# Side-chain changes in an antibody Fv against a cysteine-rich CPCC domain

The target is a cysteine-rich CPCC domain-containing protein, of which the sequence studied may be a single domain. Its site consists mostly of loops, with short stretches of strand and helix, and presents acidic, aromatic and arginine side chains.

Target sequence: MNDETICPLCGQHHFEENDDFEECPVCGWVNDGVQRADPDYRGGYNRISLNEAKKKFAAGKKVFD

Starting antibody Fv: VH: QVQLVQSGAEVKKPGSSVKVSCKASGGTFRSLILSWVRQAPGQGLEWMGWIDPSDGETNYAQKFQGRVIITADESSNTAYMELNSLKSEDTAVYYCAKLVPFYDAYTDIPVGMLLNIWGQGTMVTVSS VL: DIVLTQTPLSLPVSLGDQASISCRSSQSVVDSNGDNQLHWYLQKPGQSPKLLIYKASYRASGVPDRFSGSGSGTDFTLKISRVEAEDLGVYFCSQGLFSSPLTFGAGTKLELK

Here is the predicted structure of the unmutated complex.
Amino acid sequence: MNDETICPLCGQHHFEENDDFEECPVCGWVNDGVQRADPDYRGGYNRISLNEAKKKFAAGKKVFD
Amino acid sequence: QVQLVQSGAEVKKPGSSVKVSCKASGGTFRSLILSWVRQAPGQGLEWMGWIDPSDGETNYAQKFQGRVIITADESSNTAYMELNSLKSEDTAVYYCAKLVPFYDAYTDIPVGMLLNIWGQGTMVTVSS
Amino acid sequence: DIVLTQTPLSLPVSLGDQASISCRSSQSVVDSNGDNQLHWYLQKPGQSPKLLIYKASYRASGVPDRFSGSGSGTDFTLKISRVEAEDLGVYFCSQGLFSSPLTFGAGTKLELK
Repeated sequence: MNDETICPLCGQHHFEENDDFEECPVCGWVNDGVQRADPDYRGGYNRISLNEAKKKFAAGKKVFD
Repeated sequence: QVQLVQSGAEVKKPGSSVKVSCKASGGTFRSLILSWVRQAPGQGLEWMGWIDPSDGETNYAQKFQGRVIITADESSNTAYMELNSLKSEDTAVYYCAKLVPFYDAYTDIPVGMLLNIWGQGTMVTVSS
Repeated sequence: DIVLTQTPLSLPVSLGDQASISCRSSQSVVDSNGDNQLHWYLQKPGQSPKLLIYKASYRASGVPDRFSGSGSGTDFTLKISRVEAEDLGVYFCSQGLFSSPLTFGAGTKLELK
């Protein structure tokens, strides 16, 4: 049933079961399971990898253009 | 989570038209690319087309070109599929579904897609 | 259009059996990222299709690990290690290359013997 998954970018939202490819309402990161499992993966829904997004987020930069 | 709720069953005569609605909730409507797929009784799935509500862009399967019109109404968070010149072989369950795109890692051009959230389906029966 | 051929079309099983379903594509479904745009849906009786496996091998959220997908290019397989009653229904493969119209296999009905 519930596979709760915390948004890997901002840590402020819990994705529920059936929330595949849903947008985090806090930071805009889309819940792509491939990008979560492989943080350098760039072929998913999010146009940048998770690690690229984390670098921008930690720097206070705009993550999504 | 996004939910898609479709209009009720319809019974139509050959030569008429049907317009099926698909109301979206639980997300941002402009961000939802919505696709239509039909399934004749006891048969497989047949893609009809999609709409991107953000700009109104549509893409139709060649089989339905000229007979199908897919539209979106942002004020009501509802997409519509209208199929004209109905024939008995158009008897089917019609589904709307959220289309999820995937992008090229370097060019940012769409390269793939899938349908992750489906409406409950709308039975359209065309009988003489 | 890319044609998907599923075999078998009907797969009678006993509960607890292993099940294997094949999907063959008329042309490669590999995108420019090297990903297989081949997806599996399960349609239980009276229900809408639901996403089961995507990009050949990734399970959708909530899908039990007894389901596994494999293959690349043109030949793909869905396996169920131990069939349960809730697994009965029709399995569809689908290809989703953005450059092509979406297409589906004819379906494989998993049913009790």

All structures and binding outcomes here come from computational prediction, and none has been measured in an assay. Residues are numbered sequentially along each chain, without an antibody numbering scheme. Each mutant is built on and compared with the working design, the best one so far.

Initially, heavy-chain CDR-H3 lies across target F21 and the loop from R42 to R47, while the light chain meets target D20, F21, V34 and Y41.

## Heavy-chain F102W

Heavy-chain F102W comes out about level with the starting design in the prediction. The original CDR-H3 phenylalanine packs against target F21 and G44. Tryptophan keeps an aromatic face, but the mutant's pose is too uncertain to show how the larger ring fits. The change is not kept.

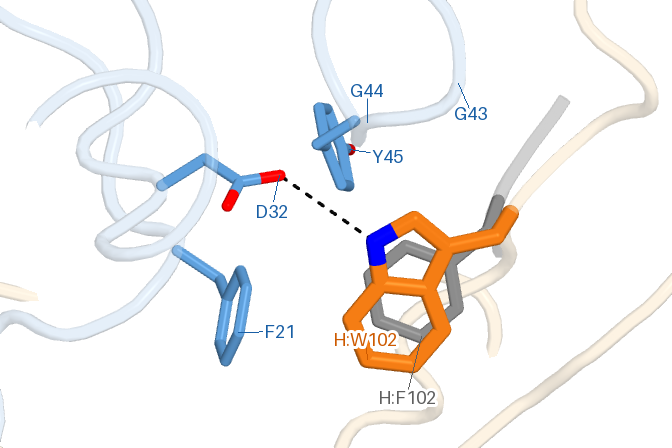
Heavy-chain F102W near target F21, G44 and Y45, with the old side chain gray, the new one orange and target residues blue. The close-ups each come from a single predicted structure, whose polar contacts are dashed; only those that persist from model to model count as bonds in the text.

## Heavy-chain F102Y

With heavy-chain F102Y, the prediction falls behind. Tyrosine adds a hydroxyl to the ring that meets target F21 and G44. Since tryptophan is tolerated, an awkwardly placed polar tip seems a likelier cause than bulk alone, although no reliable pose confirms this.

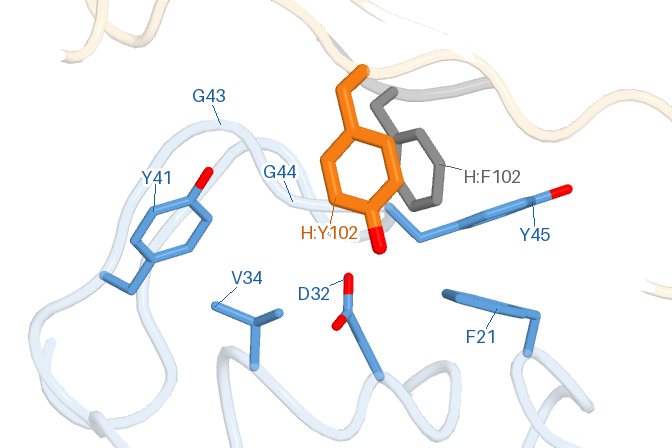
Heavy-chain F102Y with target F21, D32, G44 and Y45.

## Heavy-chain F102Y/A105I/Y106W/L114M

Heavy-chain F102Y/A105I/Y106W/L114M also comes out behind. In the working design, these CDR-H3 positions divide between target F21, touched by F102 and L114, and target R42, which A105 packs against and Y106 grazes. The mutant's placement is uncertain. F102Y is unfavorable by itself, so the other changes cannot be judged.

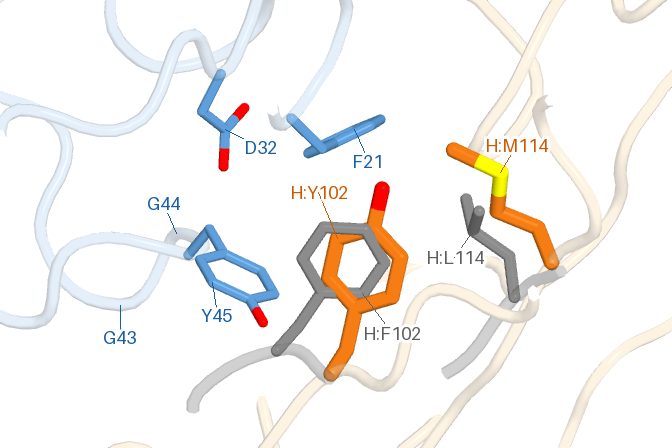
Heavy-chain F102Y and L114M near target F21, G44 and Y45.

## Heavy-chain V100L/P101V/A105S and light-chain Y58F

The prediction puts heavy-chain V100L/P101V/A105S with light-chain Y58F behind. Heavy-chain V100 ordinarily rests on target F21 and Y45, P101 on Y45, and A105 on R42, while light-chain Y58 covers target V34. Though chemically modest, the changes alter side-chain shapes and remove a proline's restraint on CDR-H3. No dependable pose emerges, and none can be singled out.

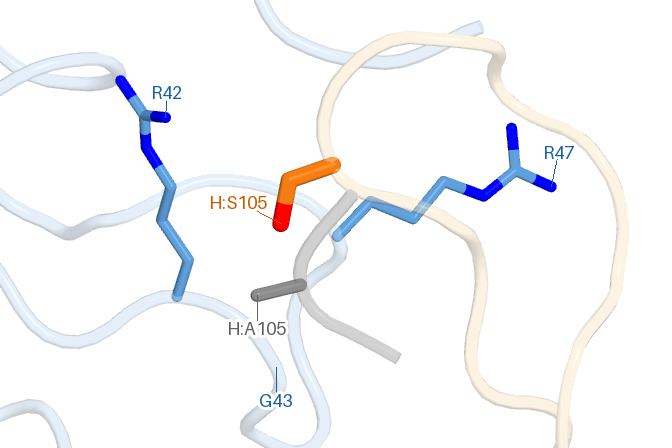
Heavy-chain A105S beside target R42, G43 and R47.

## Heavy-chain A105G

Heavy-chain A105G comes out ahead in the prediction and becomes the working design. Alanine both packs on target R42 and hydrogen-bonds to it through the backbone. Glycine gives up the packing but keeps the bond, and nearby heavy-chain Y103 gains a backbone-to-backbone hydrogen bond with target G44. Removing the methyl group plausibly lets the two loops settle closer together.

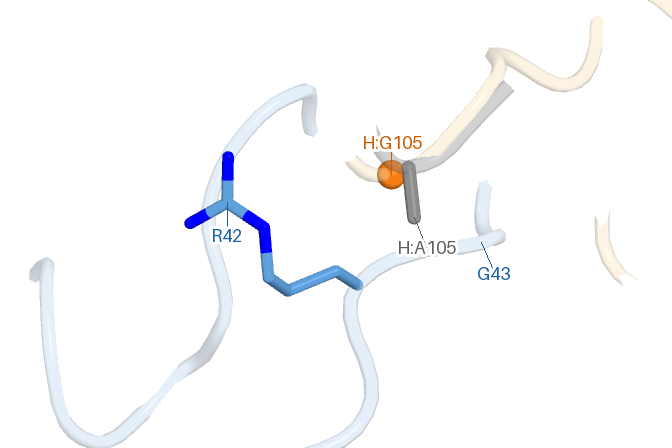
Heavy-chain A105G beside target R42 and G43.

## Light-chain D35F

Light-chain D35F leaves the prediction essentially unchanged and is set aside. In CDR-L1, an aspartate hydrogen bond to target Y41 gives way to phenylalanine packing on target V34 and Y41. Light-chain N33 now bonds to and packs on that tyrosine, while light-chain Y54 loses contact with target V34. The gains and losses appear to cancel.

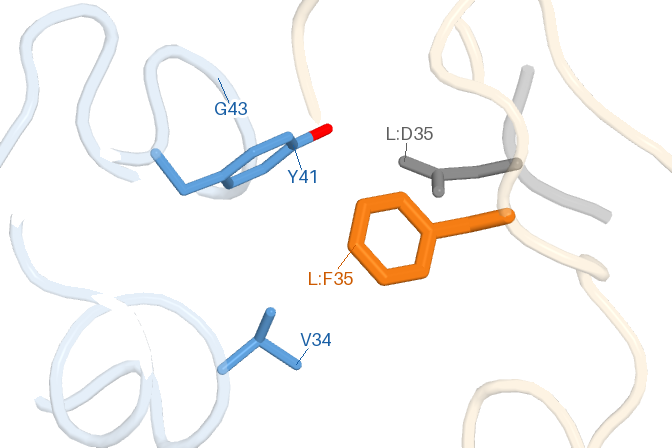
Light-chain D35F with target V34, Y41 and G43.

## Heavy-chain G105D/Y106Q and light-chain Y54F/Y58T

Combining heavy-chain G105D/Y106Q with light-chain Y54F/Y58T leaves the mutant far behind in the prediction. The heavy-chain changes put a charge at the glycine bonded to target R42 and remove the neighboring ring. In the light chain, framework Y54, which packs on target F21 and V34, loses its hydroxyl, and Y58 loses the ring covering V34. Without a trustworthy pose, this mutant cannot separate their effects.

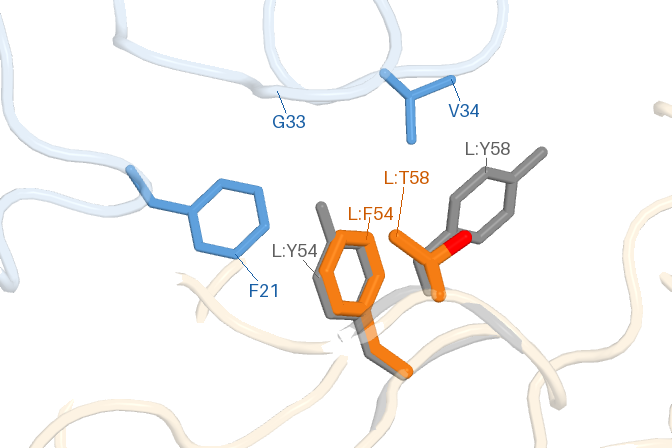
Light-chain Y54F/Y58T, laid onto the earlier design's pose, near target F21, G33 and V34.

## Heavy-chain P101S/L114H/N116E and light-chain Y54D

Heavy-chain P101S/L114H/N116E with light-chain Y54D is predicted to trail by a wide margin. Heavy-chain L114 and N116 and light-chain Y54 normally surround target F21, and heavy-chain P101 touches target Y45. Heavy-chain N116 also bonds to the backbone of target D20. The new pose is unresolved, but polar replacements around a phenylalanine and added carboxylates near an acidic stretch are both plausible liabilities.

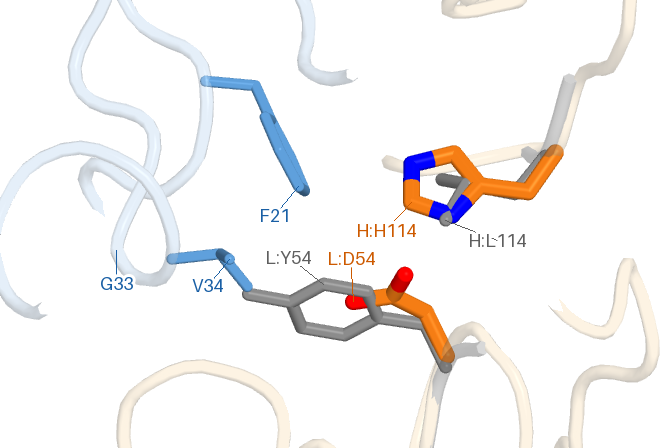
Light-chain Y54D and heavy-chain L114H, laid onto the earlier design's pose, near target F21 and V34.

## Light-chain S61H

The prediction is about even for light-chain S61H, which is not adopted. This CDR-L2 serine bonds to target D20 through both side chain and backbone. Histidine retains the backbone bond and packs on target E17 and N18, while heavy-chain Q1 loses its bond to the N18 backbone. The serine hydroxyl thus appears replaceable.

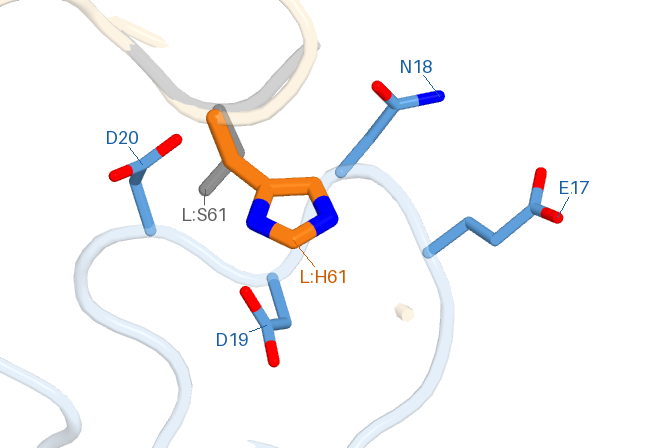
Light-chain S61H with target E17, N18, D19 and D20.

## Heavy-chain G105D

On its own, heavy-chain G105D comes out far behind in the prediction. Aspartate might seem a natural partner for target R42, but the glycine binds that residue through its backbone, and the mutant has no credible pose. Given that even alanine trails glycine, this turn probably has little room for a side chain, especially a charged one. This change could alone account for the decline of the earlier combination containing it.

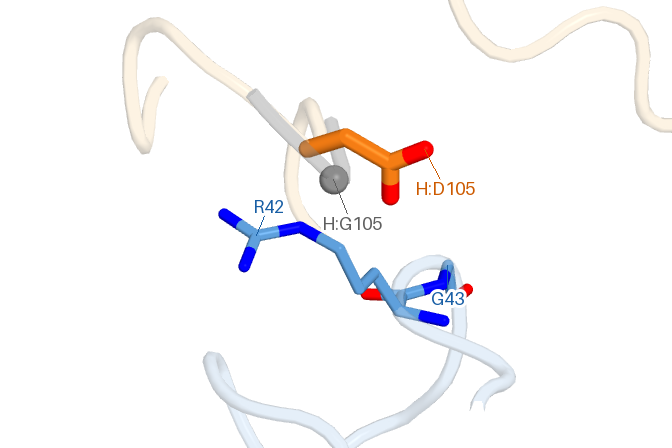
Heavy-chain G105D beside target R42 and G43.

## Heavy-chain V100Q

A large predicted setback follows heavy-chain V100Q. Valine lies against both target F21 and Y45, where a compact hydrocarbon suits the aromatic rings. Glutamine is longer and carries an amide that needs hydrogen-bond partners. A mismatch with this nonpolar patch is likely, though the mutant cannot be placed with assurance.

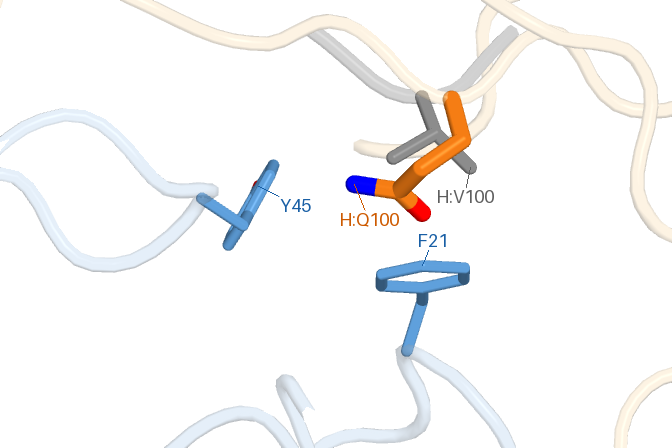
Heavy-chain V100Q with target F21 and Y45.

## Heavy-chain L32I/F102D/N116A and light-chain S100Y

Heavy-chain L32I/F102D/N116A with light-chain S100Y lands far behind in the prediction. Heavy-chain L32 and light-chain S100 have no steady target contact to lose. However, heavy-chain F102D replaces the ring on target F21 and G44 with a charge, and N116A removes the amide that bonds to the target D20 backbone. Either could matter, and the uncertain pose does not distinguish them.

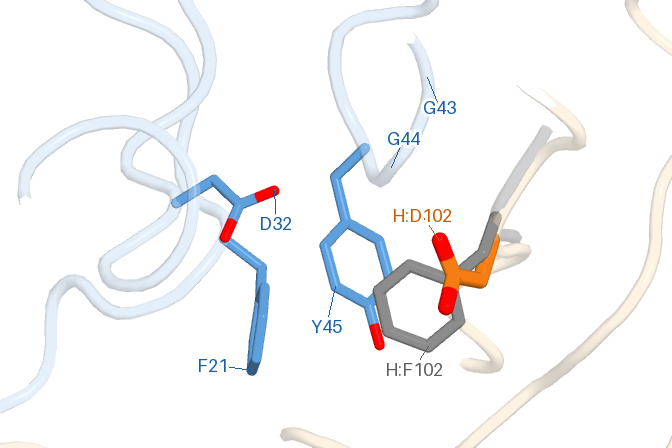
Heavy-chain F102D near target F21, D32, G44 and Y45.

## Heavy-chain D108P and light-chain S61G

Heavy-chain D108P with light-chain S61G moves ahead in the prediction, and both changes enter the working design. The CDR-H3 aspartate packs on target R47 and forms a salt bridge with it, whereas proline hardly reaches it. Heavy-chain Y103 also loses its hydrogen bond to that arginine. Light-chain G61 keeps only the backbone bond to target D20. These losses do not explain the gain, which may reflect loop conformation and belongs to the pair jointly.

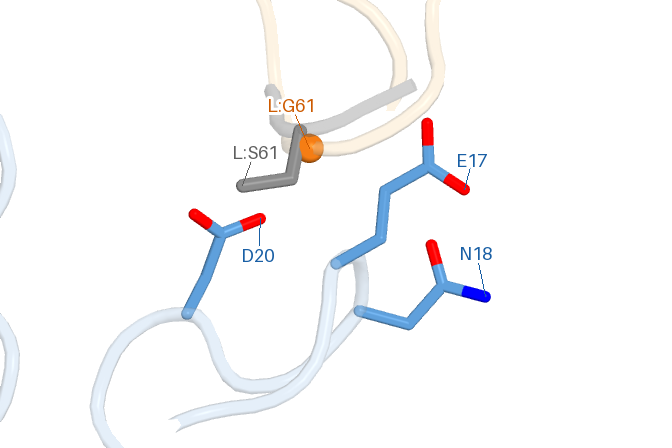
Light-chain S61G with target E17, N18 and D20.

## Heavy-chain P108Q and light-chain N33T/D35F/S99D

Heavy-chain P108Q with light-chain N33T/D35F/S99D comes out ahead in the prediction and is carried forward whole. Glutamine restores packing on target R47 and bonds to its backbone. Heavy-chain Y103 regains its bond to that arginine, and G105 pairs backbone to backbone with target R42.

In the light chain, N33 only brushes target G43, whereas T33 packs on and bonds to target Y41. F35 again trades a hydrogen bond for packing on target V34 and Y41, and position 99 makes no steady contact before or after. Fuller coverage of target Y41 and R47 may explain the gain, but no single change earns the credit, and D35F alone is neutral in the earlier background.

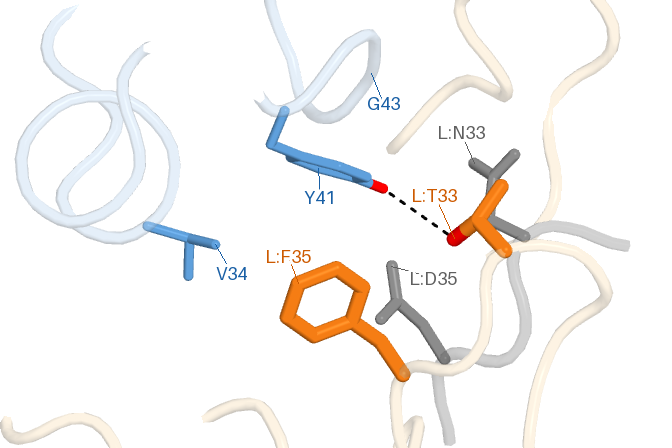
Light-chain N33T/D35F with target V34, Y41 and G43.

## Heavy-chain Y106K and light-chain Y58E

The mutant bearing heavy-chain Y106K and light-chain Y58E drops far behind in the prediction. Heavy-chain Y106 by now packs on target R42, which lysine scarcely touches, perhaps because like charges repel. Glutamate still contacts target V34 but offers a charged group in place of a ring, and light-chain T33 stops packing on target Y41. Either aromatic loss could contribute.

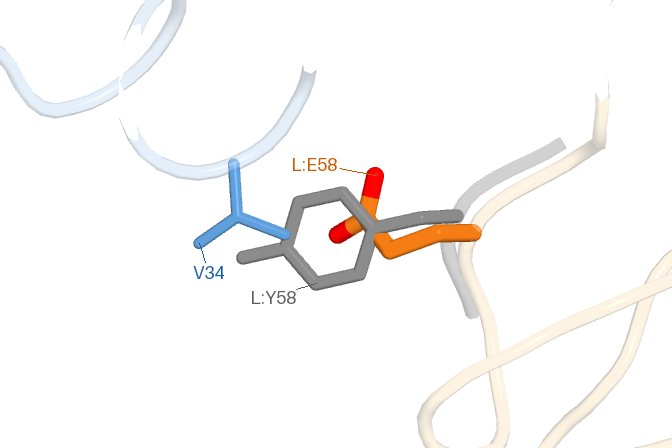
Light-chain Y58E beside target V34.

## Heavy-chain P101Y/F102M/Y103D/L114W

Heavy-chain P101Y/F102M/Y103D/L114W finishes far behind in the prediction. Bulky rings replace P101 on target Y45 and L114 on target F21, while F102 loses its ring against target F21 and G44. Aspartate displaces Y103, which packs on target Y45 and R47 and bonds to G44 and R47. The broad reshaping of CDR-H3 probably spoils its fit, but no convincing pose shows how.

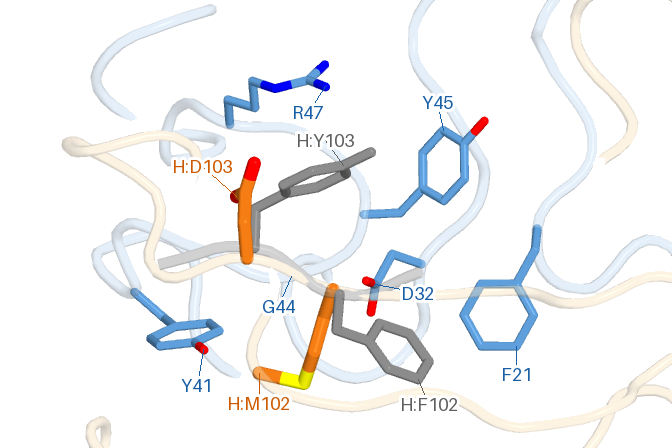
Heavy-chain F102M/Y103D, laid onto the earlier design's pose, near target F21, G44, Y45 and R47.

## Light-chain Q37E

Light-chain Q37E comes out ahead in the prediction and is kept. Neither glutamine nor glutamate at this CDR-L1 position touches the target steadily, so the contacts do not explain the result. An indirect effect on neighboring loops is possible.

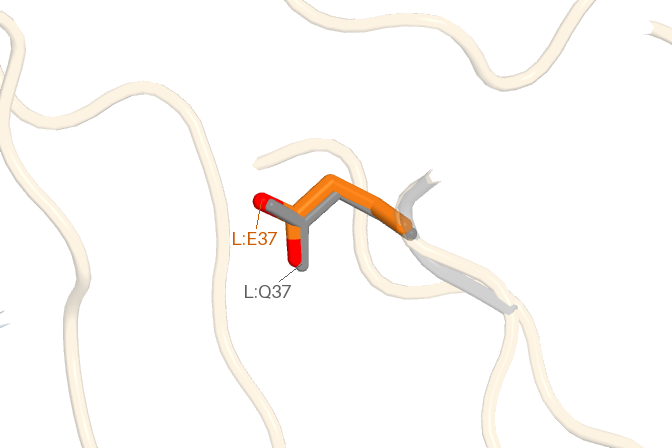
Light-chain Q37E, with no target residue close enough to be drawn.

## The resulting design

The best design carries heavy-chain A105G/D108Q and light-chain N33T/D35F/Q37E/S61G/S99D. It comes out far ahead of the start in the prediction, and its interface is modelled with confidence.

Final sequence: VH: QVQLVQSGAEVKKPGSSVKVSCKASGGTFRSLILSWVRQAPGQGLEWMGWIDPSDGETNYAQKFQGRVIITADESSNTAYMELNSLKSEDTAVYYCAKLVPFYDGYTQIPVGMLLNIWGQGTMVTVSS VL: DIVLTQTPLSLPVSLGDQASISCRSSQSVVDSTGFNELHWYLQKPGQSPKLLIYKASYRAGGVPDRFSGSGSGTDFTLKISRVEAEDLGVYFCSQGLFDSPLTFGAGTKLELK

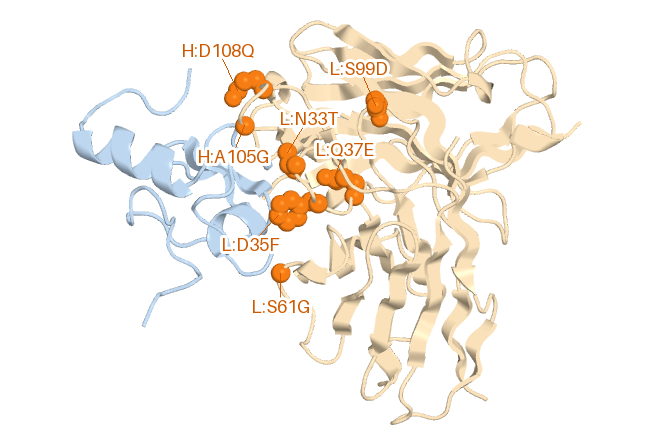
The final complex, with the target pale blue, the binder pale orange and side chains that differ from the start as orange spheres.

## What the target wants from a binder

The predictions favor nonpolar packing around target F21 and Y45, supplied by heavy-chain V100, P101, F102 and L114 and light-chain Y54. Position 100 suits a compact hydrophobe, and 102 suits phenylalanine, with tryptophan apparently tolerated. Along target R42 to R47, they favor glycine at heavy-chain 105 for backbone pairing, with tyrosines retained at 103 and 106. Neutral glutamine serves at heavy-chain 108, so a salt bridge to target R47 appears dispensable.

Target V34 and Y41 are covered by light-chain T33, F35 and Y58, although support for these comes from combined changes. At the acidic edge, heavy-chain K98 pairs with target E22, while heavy-chain N116 and the backbone of light-chain 61 bond to target D20. Glutamate is favored at light-chain 37 for reasons that remain unclear.

The clearest changes to avoid are heavy-chain G105D and V100Q, followed by F102Y. More tentatively, the predictions argue against replacing the interface's aromatic rings with charged side chains, even beside a target arginine.